Designing a minibinder against a Cellvibrionales methyltransferase

A phenylalanine on one of the target's helices stands out at this site, with several side chains of the starting binder gathered around its ring. The target is methylated-DNA--[protein]-cysteine S-methyltransferase, a DNA repair enzyme from Cellvibrionales, and the binder is an 80-residue miniprotein. Every structure and every change in binding described here is computed, not measured.

Target sequence: MQIKILSPLGPISLASFEGKITRLQFIRQRVPHPNIKNRDSTARDSLIIQQARLQLLEYFNGKRQEFNLPLFLQGTEFQNDAWTIIKEIPYGETRSYTWQCDAIKRPRGQRAVGAANSKNPLPIFIPCHRIIAKNGALKSYIGGANVKKRLLLHEKFFNSQKNTGLPLDESFSR

Starting binder: MIKQVRVIANDGQTFLALAYWDEDEKEWIAFLANLSDFEKLDPENQRFYLEIQENDDIPLDELIEIAKSYGYKVEIIENQ

Here is the predicted structure of the unmutated complex.
Amino acid sequence: MQIKILSPLGPISLASFEGKITRLQFIRQRVPHPNIKNRDSTARDSLIIQQARLQLLEYFNGKRQEFNLPLFLQGTEFQNDAWTIIKEIPYGETRSYTWQCDAIKRPRGQRAVGAANSKNPLPIFIPCHRIIAKNGALKSYIGGANVKKRLLLHEKFFNSQKNTGLPLDESFSR
Amino acid sequence: MIKQVRVIANDGQTFLALAYWDEDEKEWIAFLANLSDFEKLDPENQRFYLEIQENDDIPLDELIEIAKSYGYKVEIIENQ
């Protein structure tokens, strides 16, 4: 099952198969699409896609910092390791390519993790935009450098609002 | 280094934009930073949203000009 949604980053498409989210694509970037047909969609795939759409809506409105979705990662062992460790980076924070290499025990693999990140099938859900160079430079990104910058600015802005937000109501429990 | 821009539509719908300084272009570049439920937006607001969102790297002055062309109010909020 596949749908398109509008976002602050432009149009994006979401795909699901066998009850998992399989792909998020920025429409401007030409990317091979999976061979998934609507007649192969199920009630489970329809539900999962709507959950992903709603969680993205919350994310872009600053109401969600983490995603709770069944994701399918289909890459090499190295790619899957590189993508999996990115999920450890907290919302509104960044880490270096060196950090990513160290975390997956591949020293001096900065070029290889950069290449893996540029092939991330689930950007935003797997927040590879949070990996930047040590000097702060934004390298390539699957959606383009402007999309990466917008994601980082978005998260920085909403994270600062949460840190400067009003005290919690006593009736609003933890 | 970041400007917060609030756009207030005629029906009271608000949009948040963020602007940053582009060193290469020597200008402020803006983008819509939040998402309203697009299908629930009034058709005029849908048209505004699409016009801003489908542009790459819109200058802040152009975003303001577009908002004003819809009759929308624009407030720039300087964060320290």

That phenylalanine is target F157. The binder's strands lie against it and the neighboring target residues K149, R150 and L153, while a binder loop and helix reach target L6, P8, L57 and F60. Each variant is made from, and compared with, the best design so far, called the parent.

1. Can T14I, D37E and Q53M be made without weakening predicted binding? Binder T14, on strand 2, has no lasting contact, and loop residue D37 grazes target R53 and L57. Binder Q53, on helix 1, hydrogen-bonds to the backbone of target S7 and rests against G10. Result: Yes, binding is predicted to improve, and this variant becomes the parent. E37 forms a salt bridge with target R53 and leans on L57. I14 only brushes target S171 and R174, as M53 does S7 and G10. Glutamate's longer reach may outweigh the lost hydrogen bond, though no substitution is tested alone.

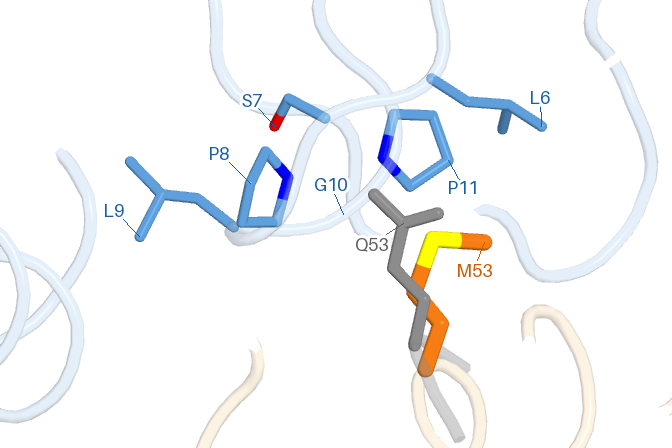
Binder Q53M beside target S7, P8 and G10, with the old side chain gray, the new one orange and target residues blue. The close-ups each come from a single predicted structure, whose polar contacts are dashed; the discussion ignores those that don't recur across predictions.

2. Would you expect F38Y to help the binder engage the target? Binder F38 sits in a loop, its ring against target L6. Result: No, predicted engagement is about the same, and the parent stays. Y38 keeps the L6 contact, and its added hydroxyl appears to find no partner.

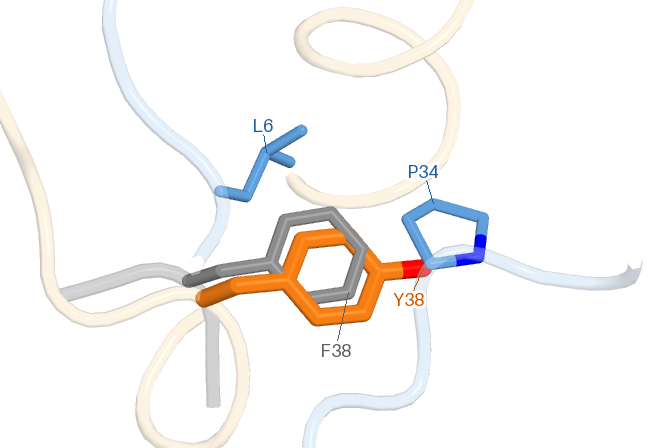
Binder F38Y with target L6 and P34.

3. Do A33T and L35M reduce predicted affinity? Both lie in the binder loop after strand 3. A33 has a backbone hydrogen bond to target H154. L35 nestles among target S7, P8, L57 and F60, with its backbone bonded to N61. Result: No, predicted affinity rises greatly, and both are carried forward. T33 keeps the backbone bond and adds a side-chain hydrogen bond to H154, while M35 keeps leucine's partners. The new bond is a plausible cause, but flexible methionine may also fit the hydrophobic pocket better.

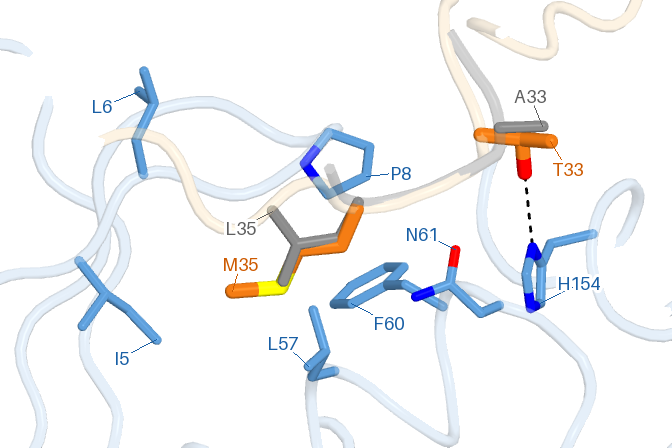
Binder L35M and A33T with target P8, L57, F60, N61 and H154.

4. Are L16M, T33I and E54K a predicted gain, loss or wash? Binder L16, on strand 2, contacts target F158 and F172. T33 hydrogen-bonds to target H154, and E54, on helix 1, pairs with target R30. Result: A predicted loss, so the parent stays. I33 meets target F157 and F158 but gives up its bonds to H154, and neither M16 nor K54 holds a contact. Isoleucine has no hydroxyl and lysine brings a like charge toward arginine, so lost polar pairings may explain part of the drop.

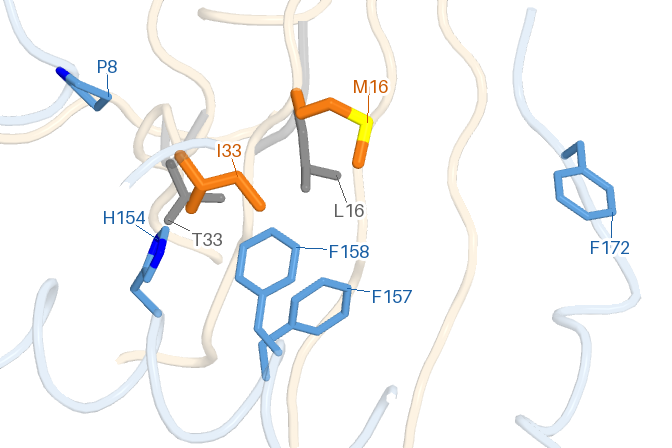
Binder T33I and L16M with target H154, F157, F158 and F172.

5. Is predicted binding safe with I14V, L32F and M35I? Binder I14 rests on target S171, and L32, on strand 3, skims target P8. M35 occupies the pocket lined by target P8, L57 and F60. Result: No, predicted binding falls sharply, and the variant is dropped. V14 loses S171, and F32 still only skims P8. I35 keeps the pocket contacts and adds target L6, but binder L16 and E37 slip off target F158 and L57, respectively. Branching near the backbone at 35, or bulk at 32, may disturb the fit.

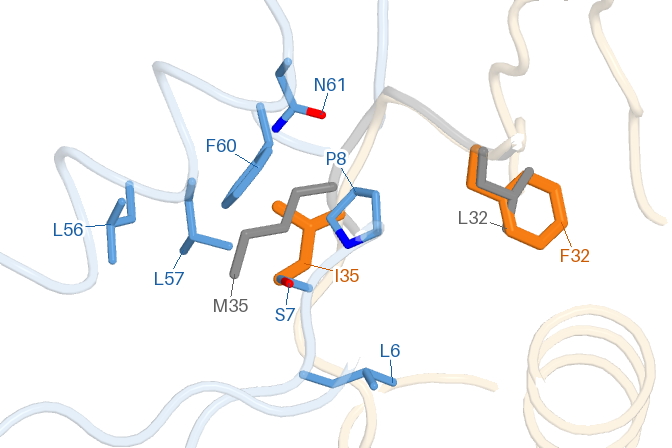
Binder M35I and L32F with target L6, P8, L57, F60 and N61.

6. Should Q13I, N34L and E39Q help engagement in the model? Binder Q13, on strand 2, brushes target R174. In the loop, N34 lies against target F172, and E39 has no regular partner. Result: No, they are predicted to hinder it severely, and none is kept. L34 touches target N61 as well as F172, while I13 and Q39 hold no contact. The contacts do little to explain so large a loss; asparagine may help shape this loop.

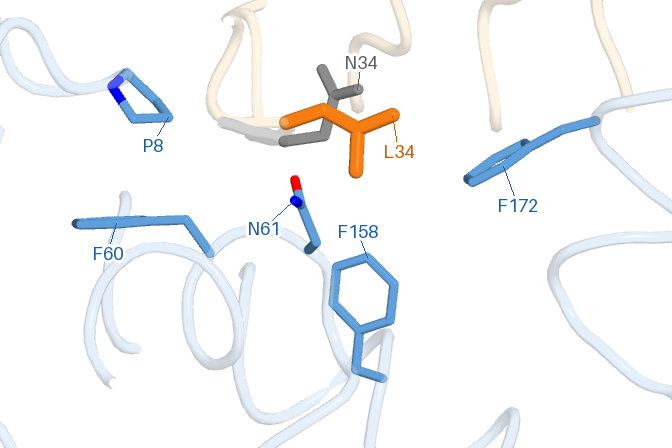
Binder N34L with target F60, N61 and F172.

7. Does F38Y lower predicted affinity now that the parent carries T33 and M35? Binder F38 still lies against target L6. Result: No, predicted affinity holds steady, and the parent is unchanged. Y38 makes the same contact, suggesting that either ring serves.

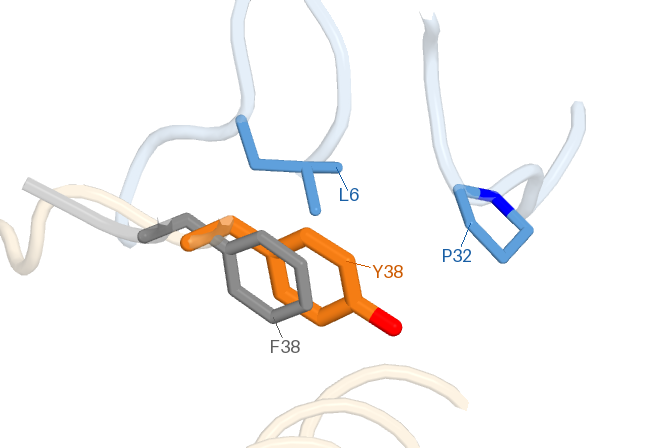
Binder F38Y with target L6 and P32.

8. Gain, loss or wash in the model for L16W, D57W and Q80N? Binder L16 contacts target F158 and F172. Binder D57, in a loop, hydrogen-bonds to target N146 and forms a salt bridge with R150, while terminal Q80 is free of the target. Result: A large predicted loss, and the parent stands. W16 contacts target F172 and S171, bonding to the latter's backbone, but leaves F158. W57 lies only against N146, and N80 stays free. Binder T33 also loses its side-chain bond to target H154. The tryptophans may be too bulky to let the surfaces seat properly.

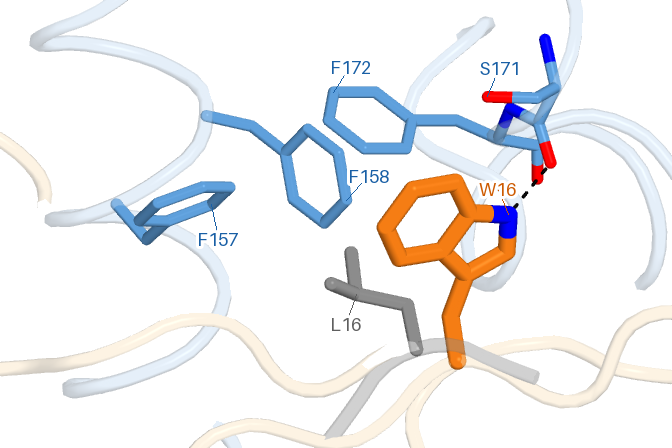
Binder L16W with target F157, F158, S171 and F172.

9. Can L32A, E39K and E54A go in at no predicted cost to binding? Binder L32 grazes target P8, E39 lacks a stable contact, and E54 forms a salt bridge with target R30. Result: No, predicted binding drops steeply, and all three are discarded. A54 loses the bridge, A32 still grazes P8, and K39 brushes target P34 and N35. Binder T33 loses its side-chain bond to target H154, and L16 leaves F158. The missing bridge may contribute, as may weaker support for the loop from a smaller residue at 32.

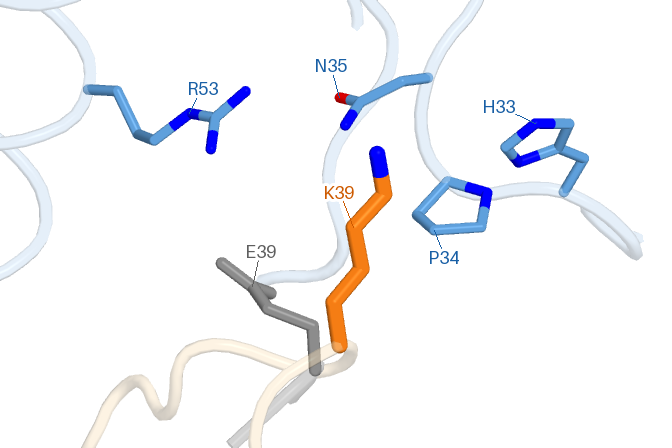
Binder E39K with target H33, P34, N35 and R53.

10. Would you expect D56E to improve modelled engagement? Binder D56, in a loop, makes a backbone hydrogen bond to target R150. Result: No, predicted engagement hardly changes, and the parent stays. E56 keeps that bond, which probably depends little on side-chain length.

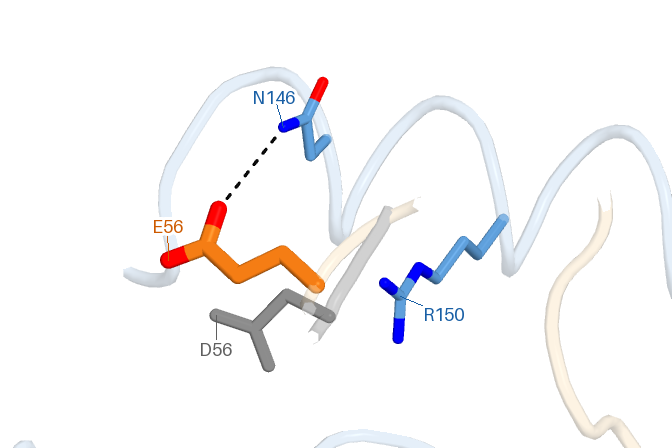
Binder D56E with target N146 and R150.

11. Does L32M weaken predicted affinity? Binder L32 makes only glancing contact with target P8. Result: No, predicted affinity is about level, and the parent is retained. M32 is just as marginal at the interface, so a hydrophobic side chain of similar size seems to do equally well.

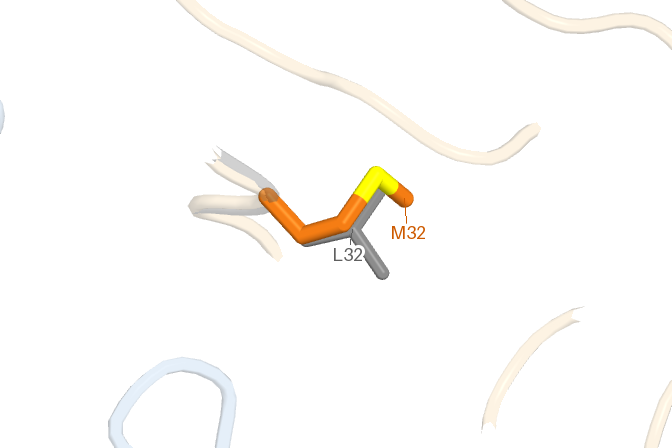
Binder L32M, with no target residue near enough to be drawn.

12. Is D57L a gain, a loss or a wash for predicted binding? Binder D57 has a hydrogen bond to target N146 and a salt bridge with R150. Result: A predicted gain, and this is the new parent. Binder L57 lies against both residues, and binder L32 gains a backbone hydrogen bond to R150. Leucine may suit the arginine's nonpolar stem while freeing its charged end to meet the backbone. The tryptophan variant, which carried other substitutions, made no such contact with R150.

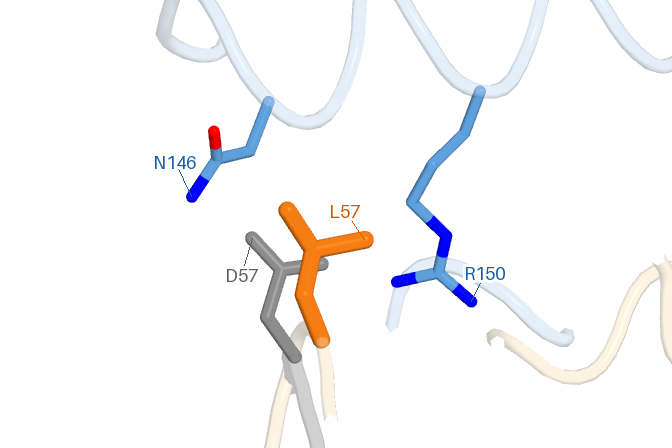
Binder D57L with target N146 and R150.

13. Can F38Y, I77R and N79V be added without losing predicted binding? Binder F38 rests on target L6. On strand 4, I77 has no consistent contact and N79 just reaches target F157. Result: Yes, binding is expected to improve, and all three are carried forward. V79 settles against F157, as does binder L16. Y38 keeps L6, and R77 has no stable partner. Since F38Y alone was neutral in earlier parents, strand 4 is the likelier source, perhaps through valine's nonpolar contact with the ring.

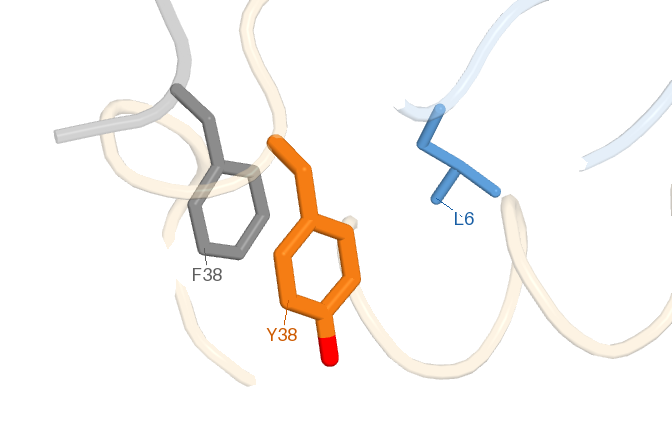
Binder F38Y with target L6.

14. Would Q4E, A17F and D56E be expected to aid engagement? Binder Q4, on strand 1, lies against target F157. A17, on strand 2, holds no target contact, and D56 now only grazes target R150. Result: Yes, they are predicted to help, and the variant becomes the parent. The substituted positions show essentially unchanged contacts, so these do not explain the gain. Elsewhere, binder R77 gains a hydrogen bond to target Q161 and L32 closes on P8, which suggests an indirect effect.

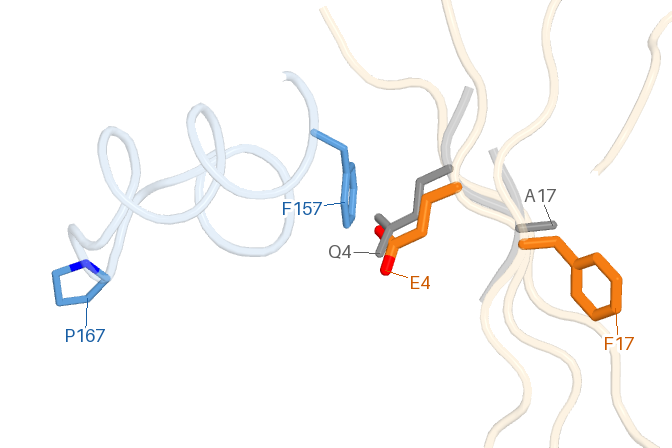
Binder Q4E and A17F with target F157 and P167.

15. Do D24E and E75Q reduce predicted affinity? Neither binder D24, in a loop, nor E75, on strand 4, keeps a contact with the target. Result: No, predicted affinity is much the same, and the parent stays. The new side chains make no lasting contact either, which likely explains the indifference.

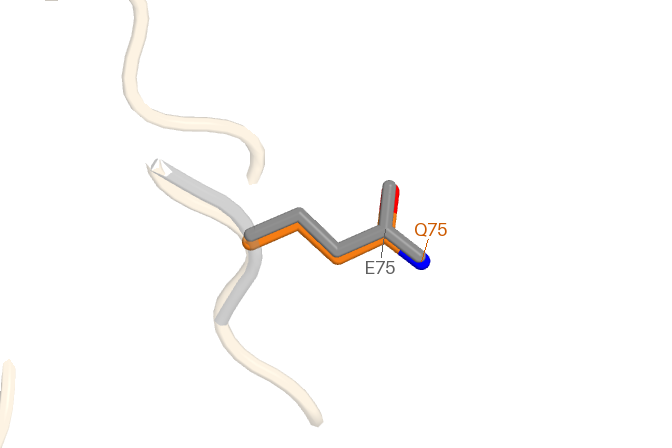
Binder E75Q, with no target residue close enough to be shown.

The best design overall is variant 14, predicted to bind far better than the start, with a confidently modelled interface. It carries Q4E, T14I, A17F, A33T, L35M, D37E, F38Y, Q53M, D56E, D57L, I77R and N79V.

Final binder: MIKEVRVIANDGQIFLFLAYWDEDEKEWIAFLTNMSEYEKLDPENQRFYLEIMENELIPLDELIEIAKSYGYKVEIREVQ

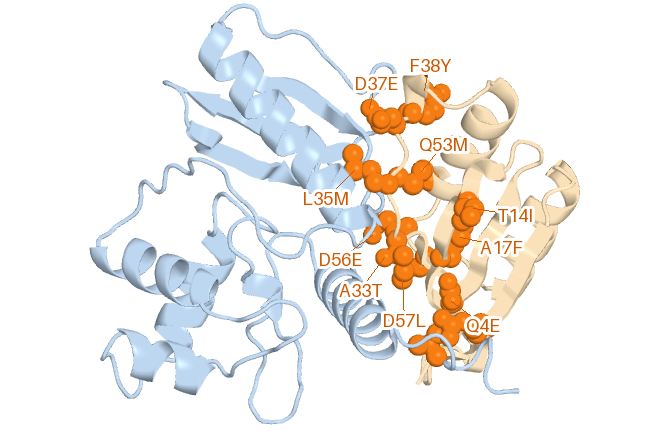
The whole final complex, with the target pale blue, the binder pale orange and side chains that differ from the start as orange spheres.

The predictions favor a binder that covers target L153, F157 and F158 with mostly nonpolar strand residues, here I2, L16, L18, Y20, F31 and V79. In the loop after strand 3, they favor threonine at 33 to hydrogen-bond with target H154, methionine at 35 for the pocket of target P8, L57 and F60, and glutamate at 37 to pair with target R53. Either phenylalanine or tyrosine serves at 38. At binder position 57, beside target N146 and R150, leucine is favored over aspartate despite the lost salt bridge, and this is the only gain traced to a single substitution.

The warnings are less certain, because each comes from substitutions made together. The predictions disfavor variants with tryptophan at binder 16 and 57, isoleucine at 33 or 35, leucine at 34, a much larger or smaller residue at 32, or loss of the glutamate at 54.